Antibody recognition of a leucine-rich helical face on an anti-anti-sigma factor

The target is an anti-anti-sigma factor from Actinomycetes, a class of protein that helps control transcription by partner switching. The site poses a mixed chemical problem. Helices present small residues (A64, S65) beside greasy ones (I67, V71, L94, L97, L98), while the neighboring stretch offers an acid, D99, and exposed backbone around P101 and A102. A binder must cover the grease, fit the small residues closely and answer the charge. Both the structures and the binding calls here are computed by structure prediction, not measured.

Target sequence: MASVSEPPSTPFEVHRDRVDPHTVHLVGELDLATRDLLAAALSEAARPGHDLVVDCSQLDFIDASGISVLVHAAGMLGEGRLRLTSLRPGPAELIDLLDLPATVPNLCRDGSTR

The binder is an antibody Fv, numbered sequentially along each chain rather than by an antibody scheme.

Starting design, the first baseline: VH: EVKLDETGGGLVQPGRPMKLSCVASGFQFDLFAMNWVRQSPEKGLEWVAQIKSMIFDYETYYSDSVKGRFTISRDDSKSSVYLQMNNLRAEDMGIYYCTSTQPKGLYWGQGTLVTVSA VL: DVVMTQTPLSLPVSLGDQASISCRSSQSLVDGSGDNLLHWYLQKPGQSPKLLIYKASNRASGVPDRFSGSGSGTDFTLKISRVEAEDLGVYFCSQTLQPSITFGGGTKLEIK

In silico complex, binder last:
């Protein structure tokens, strides 16, 4: 009996910025299967006392497991801030639903009025 | 419509265990902290325990009156939260509510009665 | 733990009266976004608490505009402009700033 295999899913990618070592760029879907890639990249890019910029312009999807990685990374920054930029509507809605800046004060997003 | 359905209450002898369960629906359960809150005539509303979502590593918190005797747990795949109560005492008697901590305050279940009778 | 002190404990009224209930916290309830994580509930006999006001001043869905909340930091007030029979019951304030959620002792709104 021949098995029909599923095609590979679109890979999640994290890219360090060419100029700013404290900026990373997310591509694709961030979930339980891919969160460890982000965790490793943020651990490499994070410096206590420095802001960490996470460009979400090509991030299609994020769930609670992906958000937990961002929360942990914010904790590594001490006085620095984790800044989410260019969020698409879906991921932005999840961030806003959780009211994350209220519970993680040094995590913020562009376009927030707070 | 948000629903929190508590089960497992009833009559129990002092010193015996009891396990409460709560099944949630109508919201994204895996994103929010869950609590047990109890109510008695003597003490009013009293928070018992909290378990955080995966976002906060499932951290747990207990009131001093239940530490060491009660264990809160959750199963996100079943949208369920549990309270294992060991060594029950008369002061544990009351209505136990399953609640969820939300930006807009607490969601509440209808409660399950725990009666501790010698 | 944050201590929540609610006054009065009993508030006798006539229908149509204005009513005012105070809640004080032992520490500020302002979160990192500047919101006051203080909420008001009404509990009628045989029912669980129902949300009236969240984050100090916002009415929950379906709550009549005769209910209003005000205050910030440590001092909060719930007002009912014209008490109706359906408003009778026990009112609680509660904070969700800390995992150890704490409640006021309740205010019983009852007919004189």
């Amino acid at each position: 009996m021949a098995s029909v295999s599923e095609p590979p899913s679109t890979p999640f990618e994290v890219h360090r910025d060419r100029v700013d070592p404290h900026t990373v760029h997310l591509v694709g879907e961030l979930d339980l299967a891919t969160r460890d890639l982000l965790a490793a990249a943020l651990s490499e890019a994070a410096r206590p006392g420095h802001d960490l910029v996470v460009d979400c312009s090509q991030l299609d999807f994020i769930d609670a497991s992906g958000i937990s990685v961002l929360v942990h990374a914010a904790g590594m920054l001490g006085e620095g801030r984790l800044r989410l930029t260019s969020l698409r509507p879906g991921p932005a809605e999840l961030i806003d639903l959780l009211d994350l800046p209220a519970t993680v004060p040094n995590l913020c997003r562009d376009g927030s009025t707070r | 419509e948000v629903k929190l359905d508590e089960t497992g209450g009833g009559l129990v002898q002092p010193g015996r265990p009891m396990k409460l369960s709560c099944v949630a629906s109508g919201f994204q359960f895996d994103l929010f902290a869950m609590n047990w809150v109890r109510q008695s005539p003597e003490k009013g509303l009293e928070w018992v325990a909290q378990i955080k979502s995966m976002i906060f590593d499932y951290e747990t918190y207990y009131s001093d009156s239940v530490k060491g005797r009660f264990t809160i747990s959750r199963d996100d795949s079943k949208s369920s939260v549990y309270l294992q109560m060991n060594n029950l005492r008369a002061e544990d008697m009351g209505i136990y509510y399953c609640t969820s901590t939300q930006p807009k305050g607490l969601y509440w279940g209808q409660g399950t009665l725990v009666t501790v009778s010698a | 733990d944050v201590v929540m002190t609610q006054t009065p404990l009993s508030l006798p009224v006539s229908l149509g009266d204005q009513a005012s209930i105070s809640c004080r916290s032992s520490q500020s309830l302002v979160d990192g976004s500047g919101d006051n994580l203080l909420h008001w509930y009404l509990q009628k006999p045989g029912q669980s608490p129902k949300l009236l006001i969240y984050k100090a001043s916002n009415r929950a869905s379906g709550v009549p505009d005769r209910f209003s909340g005000s205050g910030s930091g440590t001092d909060f007030t719930l007002k009912i402009s014209r008490v109706e029979a359906e408003d009778l019951g026990v009112y609680f304030c509660s904070q969700t700033l800390q995992p150890s959620i704490t409640f006021g002792g309740g205010t019983k709104l009852e007919i004189k």

In the starting model, heavy L31 and F32 cover the target's leucines, heavy M54 and I55 sit over A64, and heavy F56 lies against V71 and V104. Heavy P103 rests on D99, and light K55 forms a salt bridge with the same acid.

The first mutant carries Q to L at position 28, F to R at position 32 and M to V at position 54, all heavy. It comes out behind in the prediction, and the baseline stays. F32 had lain against target L97 and L98, and M54 against A64 and S65; the mutant's model settles on no reliable placement. Arginine's charge is probably a poor match for two leucines, though the three substitutions can't be separated.

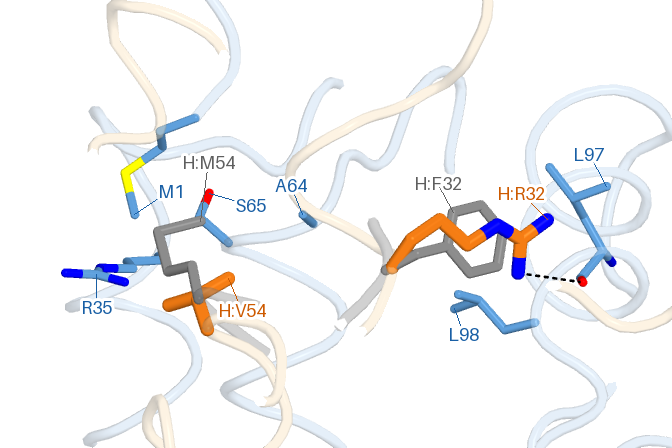
Heavy F to R at position 32 and M to V at position 54, near target A64, S65, L97 and L98, with old side chains gray, new ones orange and target residues blue. Dashes in these pictures mark polar contacts in a single prediction; the discussion ignores those that don't recur across predictions.

The next mutant combines heavy L to Q at position 31 and F to L at position 32 with light D to S at position 31 and S to H at position 33. Predicted binding is weaker, so the baseline is kept. Heavy L31 had reached target A64, L94 and L98, and the new model gives no dependable replacement. A polar glutamine likely suits that greasy patch less well, but it has three companions.

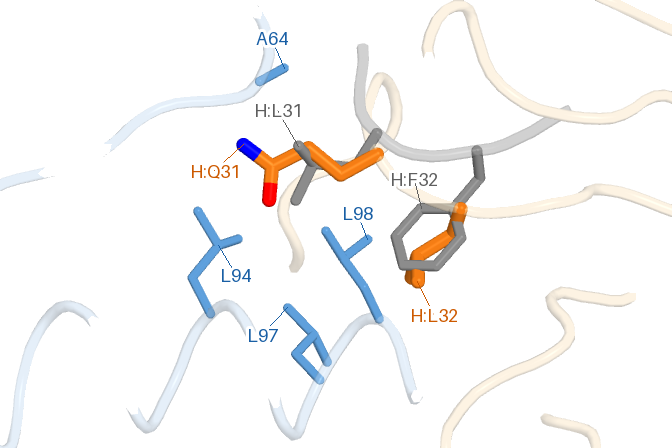
Heavy L to Q at position 31 and F to L at position 32, near target A64, L94, L97 and L98.

Next come heavy M to L at position 54 and light D to N at position 31. The modelled interaction gets stronger, and this mutant becomes the baseline. Heavy L54 keeps its contact with target S65, gives up A64, and gains a hydrogen bond from its own backbone to S68. Light N31 only grazes A102, where D31 had sat firmly. The new hydrogen bond may account for the gain, though the pair was not split.

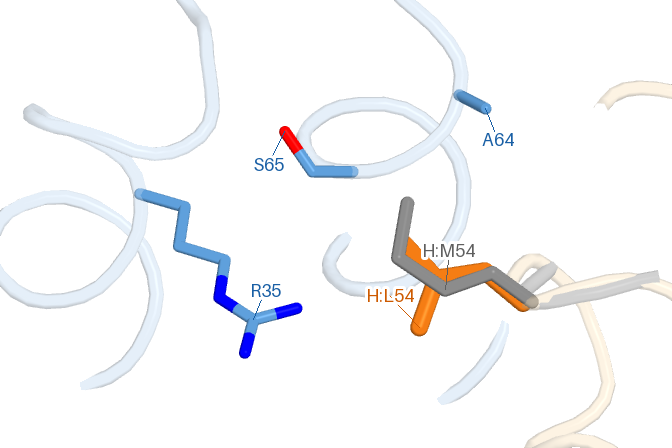
Heavy M to L at position 54, near target R35, A64 and S65.

On that baseline, one mutant takes heavy D to N at position 30 with light N to D at position 31, G to S at position 32 and S to A at position 33. Predicted affinity decreases sharply, and the baseline stands. Light S33 had touched target A102 and bonded to R114 through its backbone, which alanine also has. The lost hydroxyl is therefore no clear explanation, and the contacts leave the size of the drop unexplained.

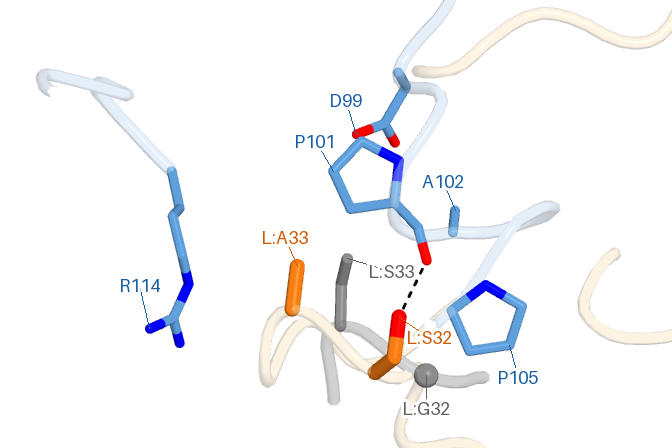
Light G to S at position 32 and S to A at position 33, near target D99, P101, A102, P105 and R114.

Another mutant has heavy L to V at position 31 and L to Y at position 54, with light S to G at position 33 and K to R at position 55. The set is predicted to be very harmful and is dropped. No trustworthy pose remains to show what replaces the contacts of L54 with target S65 and S68. Tyrosine's bulk may be too much beside such small residues. Light K55R keeps the positive charge, so charge loss is not the problem there.

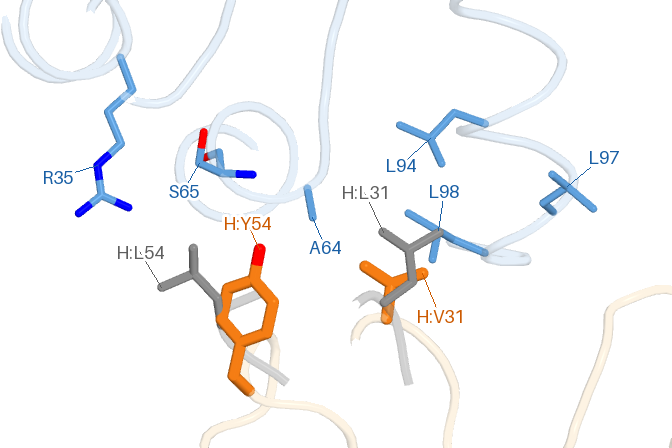
Heavy L to V at position 31 and L to Y at position 54, near target A64, S65, L94, L97 and L98.

Two heavy substitutions follow: L to I at position 54 and F to I at position 56. The mutant falls far behind in the prediction, leaving the baseline unchanged. F56 had filled the space against target V71 and V104. Isoleucine is still greasy but lacks the broad aromatic ring, a plausible cost, although the change at position 54 may share the blame.

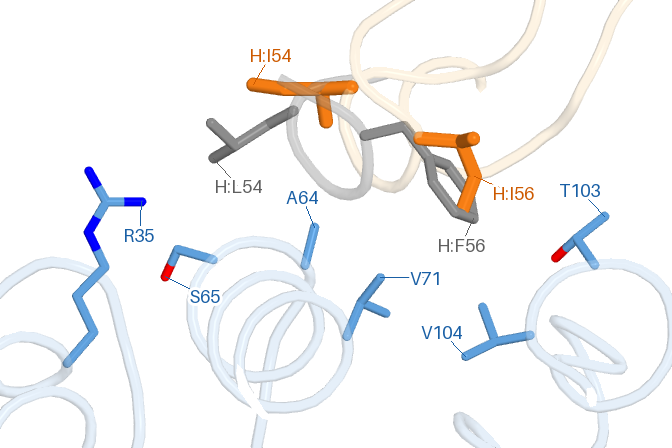
Heavy L to I at position 54 and F to I at position 56, near target A64, S65, V71, T103 and V104.

The next mutant joins heavy D to H at position 30 and I to V at position 55 with light G to S at position 32 and L to A at position 37. It comes out ahead in the prediction and becomes the baseline. Light S32 now uses its side chain to hydrogen-bond to the backbone of target P101 and A102, and it also rests on P105. Heavy V55 keeps A64 and I67 but loses L98; L31 loses L98 too, while L54 regains A64. H30 still only grazes A64, and light position 37 has no steady contact. The added hydroxyl at light position 32 is the likeliest help, but it came in company.

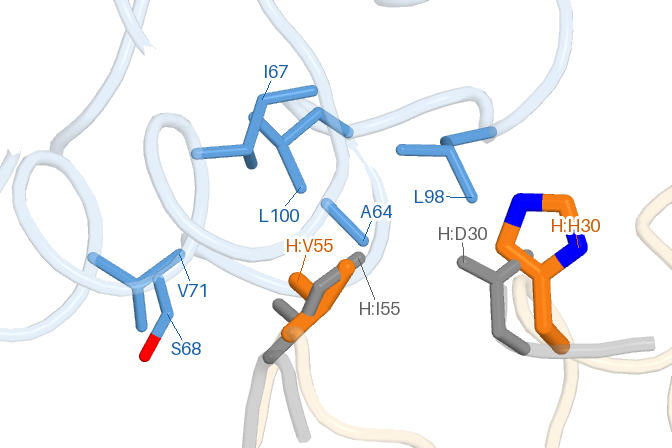
Heavy D to H at position 30 and I to V at position 55, near target A64, I67, S68, V71 and L98.

Then come heavy Q to P at position 28 and V to I at position 55, with light S to A at position 33 and S to P at position 100. Predicted binding is weaker, and the baseline remains. I55 recovers target L98, yet neighboring L54 loses its contacts with A64 and S65. Light A33 still touches A102 but cannot make the side-chain hydrogen bond that S33 made to its backbone. Heavy P28 merely brushes L97, as Q28 did, and light position 100 has no steady contact. The loosening of L54 is a likely cost; its cause is unclear.

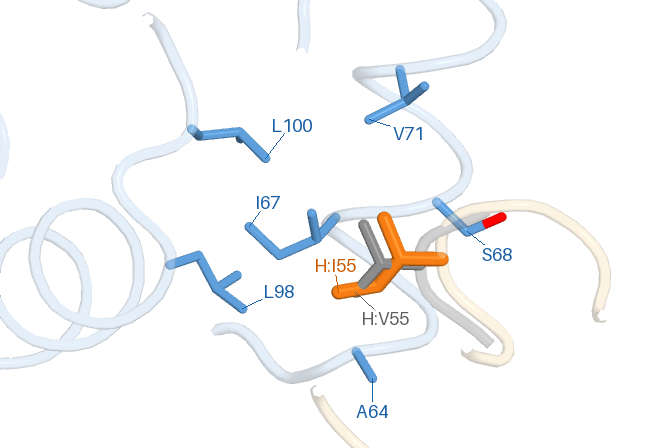
Heavy V to I at position 55, near target A64, I67, S68, V71 and L98.

The following mutant has heavy F to V at position 32, F to Y at position 56 and D to L at position 57, plus light S to D at position 33. Its modelled interaction gets much weaker, so the baseline holds. The contacts of F32 with target L97 and L98, and of F56 with V71 and V104, have no reliable successors. Valine is smaller than phenylalanine and probably covers the leucines less fully. D57 had only skimmed H72.

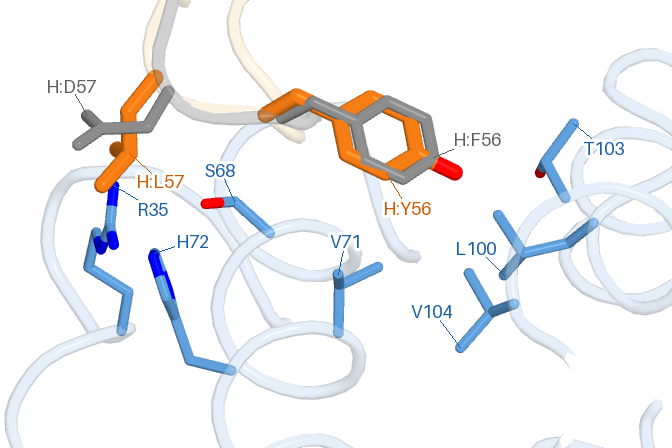
Heavy F to Y at position 56 and D to L at position 57, laid onto the earlier design's pose, near target V71, H72, T103 and V104.

Heavy F to V at position 56 and P to D at position 103 are next, with light D to G at position 35. Predicted affinity decreases by a large margin, and the mutant is set aside. Heavy P103 had rested on target D99. An aspartate there would probably be repelled by that acid, even with light D35, another nearby acid, removed. The loss of F56 is an equally open suspect.

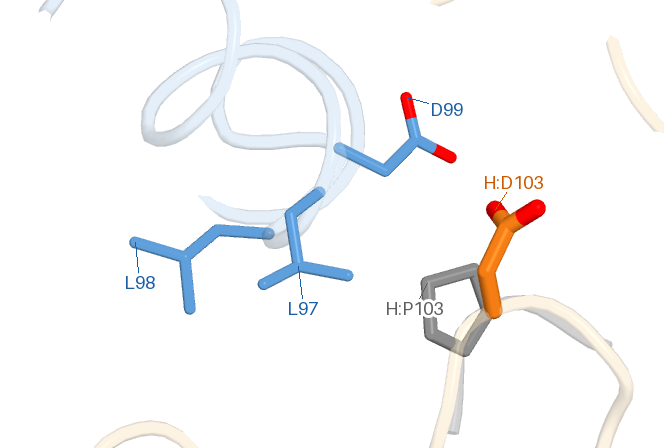
Heavy P to D at position 103, laid onto the earlier design's pose, near target L97, L98 and D99.

The next set is heavy F to L at position 32 and D to F at position 57, with light N to L at position 31 and S to N at position 33. It is predicted to be severely harmful, and the baseline does not move. Light S33 had touched target A102 and hydrogen-bonded to its backbone; the mutant has no settled arrangement. Asparagine is polar too, so polarity alone does not secure this spot. Its larger size may matter, but the set does not isolate it.

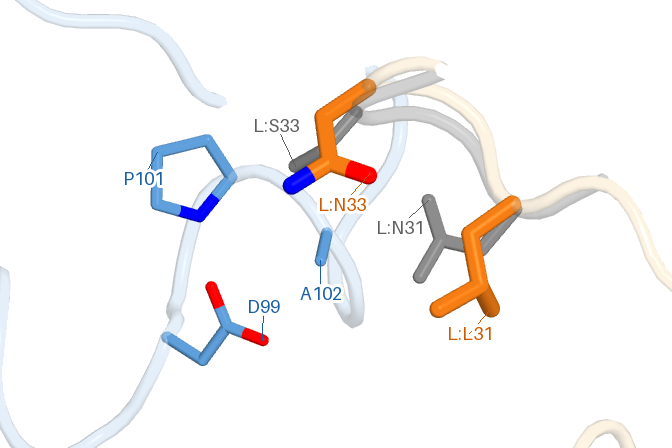
Light N to L at position 31 and S to N at position 33, near target D99, P101 and A102.

A heavy-chain pair comes next: F to Y at position 32 and L to R at position 54. The mutant lands far behind in the prediction, and the baseline is retained. Tyrosine keeps an aromatic ring, so loss of the ring cannot be the reason here. Arginine, long and charged, is likely a poor substitute for leucine beside target A64 and S65, though the added hydroxyl at position 32 may also hurt.

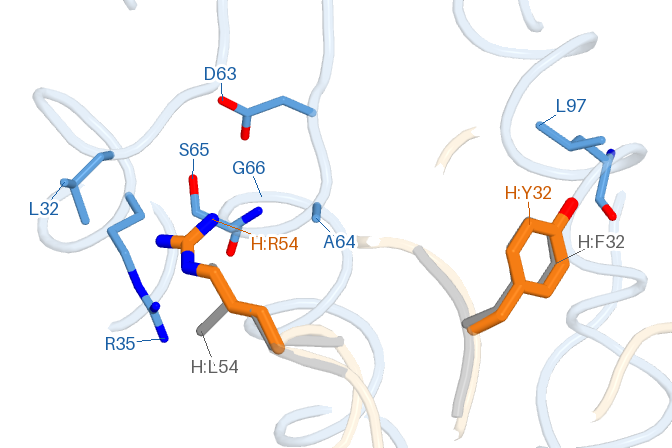
Heavy F to Y at position 32 and L to R at position 54, laid onto the earlier design's pose, near target R35, A64, S65 and L97.

Now heavy L to I at position 54 is combined with light N to D at position 31 and A to M at position 37. Predicted binding is much weaker, and the baseline stays in place. L54 had touched target A64 and S65 and bonded to S68 through its backbone. Isoleucine is equally greasy but differently branched, so shape may count. The contacts do not settle the matter.

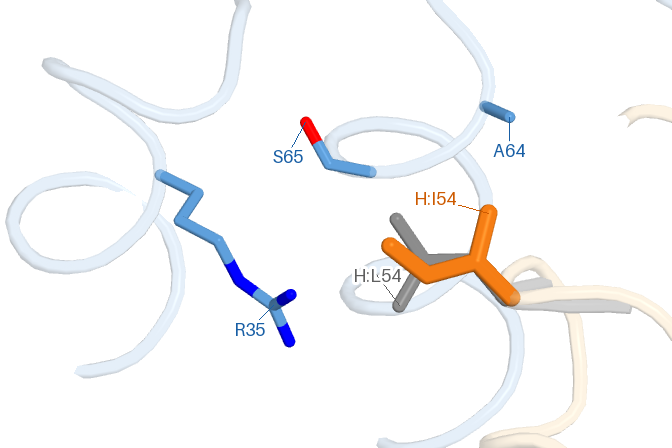
Heavy L to I at position 54, near target R35, A64 and S65.

The next mutant pairs heavy F to V at position 32 and F to P at position 56 with light N to L at position 31 and S to G at position 32. The modelled interaction weakens greatly, and the baseline survives. Glycine has no side chain with which to replace light S32's hydrogen bonds to the backbone of target P101 and A102. That is a likely loss, but an earlier baseline carried glycine here, so it is probably not the whole story.

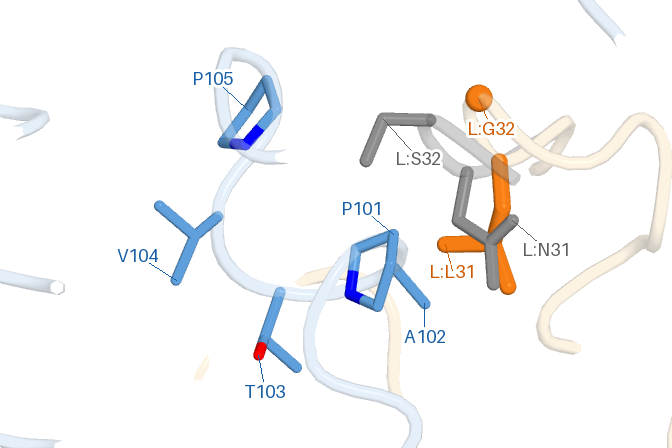
Light N to L at position 31 and S to G at position 32, laid onto the earlier design's pose, near target P101, A102, V104 and P105.

Two neighboring heavy substitutions come next: F to L at position 56 and D to E at position 57. The pair is predicted to be strongly harmful, and the baseline continues. Glutamate keeps the charge of D57, which had only skimmed target H72. Suspicion therefore leans toward F56, whose flat ring against V71 and V104 leucine cannot reproduce.

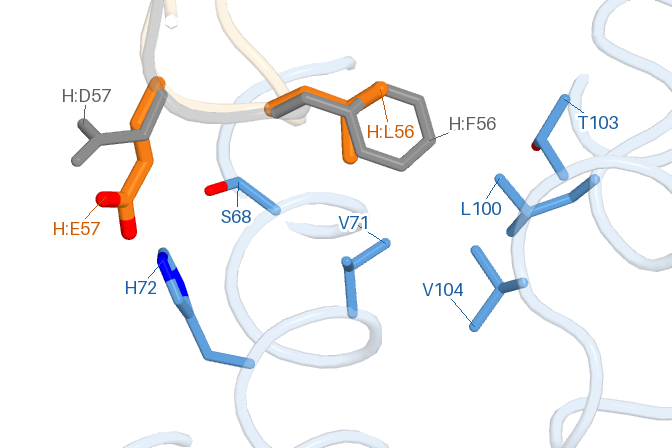
Heavy F to L at position 56 and D to E at position 57, laid onto the earlier design's pose, near target V71, H72, T103 and V104.

Heavy F to M at position 32 and L to I at position 54 are then joined by light S to R at position 32. Predicted affinity decreases heavily, and the baseline is unchanged. Light S32 had bonded to the backbone of target P101 and A102 and rested on P105. Arginine is far larger and may not fit in serine's place, although the two heavy substitutions also disturb contact residues.

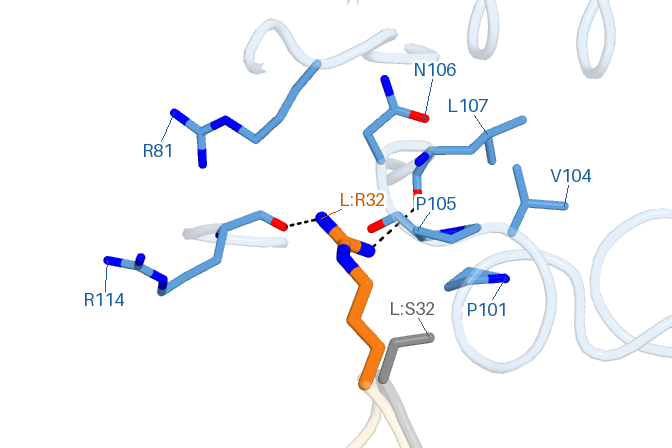
Light S to R at position 32, near target P101, V104, P105 and R114.

The last mutant has heavy T to Q at position 101 and P to R at position 103, with light S to T at position 33. Predicted binding is stronger, and it becomes the baseline. Heavy R103 stays against target D99 and adds a side-chain hydrogen bond to the backbone of D96; its positive charge probably suits the acid. Light T33 touches P101 as well as A102 but loses the hydrogen bond to A102. Light S32 also loses its bond to A102, and heavy L54 its contact with A64. Position 101 has no steady contact.

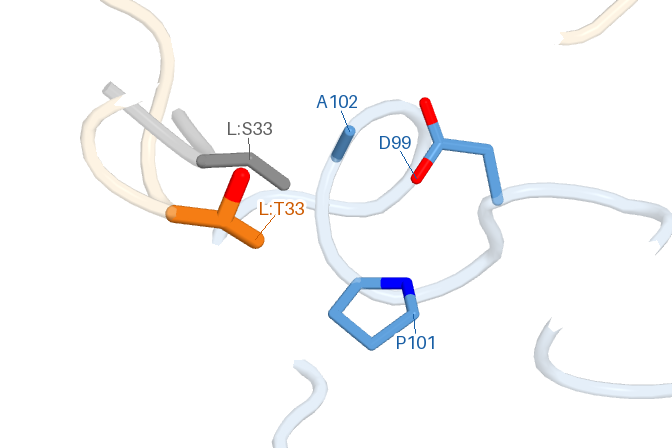
Light S to T at position 33, near target D99, P101 and A102.

This last baseline is the best design overall, and its predicted binding is far stronger than the starting design's.

Final design: VH: EVKLDETGGGLVQPGRPMKLSCVASGFQFHLFAMNWVRQSPEKGLEWVAQIKSLVFDYETYYSDSVKGRFTISRDDSKSSVYLQMNNLRAEDMGIYYCTSQQRKGLYWGQGTLVTVSA VL: DVVMTQTPLSLPVSLGDQASISCRSSQSLVNSTGDNALHWYLQKPGQSPKLLIYKASNRASGVPDRFSGSGSGTDFTLKISRVEAEDLGVYFCSQTLQPSITFGGGTKLEIK

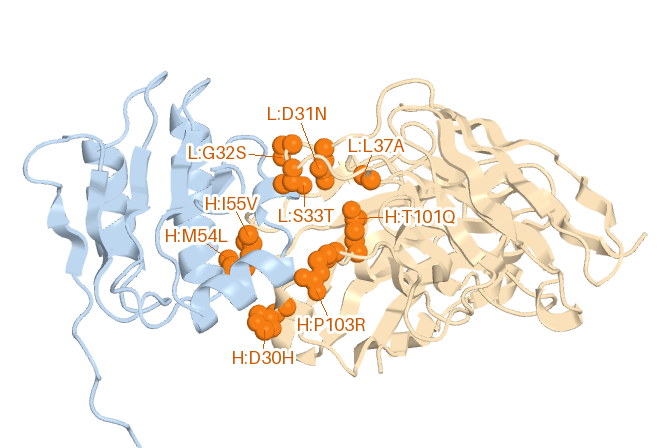
The whole final complex, with the target pale blue, the binder pale orange and the side chains that differ from the start shown as orange spheres.

What the predictions favor is a greasy heavy-chain surface with polar, charge-matched edges. Heavy F32, against target L97, and heavy F56, against V71 and V104, are best left as phenylalanine: every replacement tried fell behind, though always in company. Heavy position 31 favors leucine over glutamine or valine, with the same doubt. Heavy position 54 favors leucine; valine, isoleucine, tyrosine and arginine all appeared in losing sets. Valine at heavy position 55 is the better-supported choice, since it arrived with a gain and its reversal came with a loss.

Near D99, the predictions favor a positive side chain at heavy position 103 and advise against an acid. Light K55 supplies a salt bridge to D99 and is worth keeping, although its one replacement, arginine, was never tested alone. Around P101 and A102, small hydroxyl side chains look best: serine at light position 32 and threonine at light position 33. Serine at position 32 also appeared in one losing set, so its benefit depends on its companions or remains unproven. The things to avoid are bulk or charge beside A64 and S65, an acid facing D99, and changes to several contact residues at once, which hide the cause of any loss.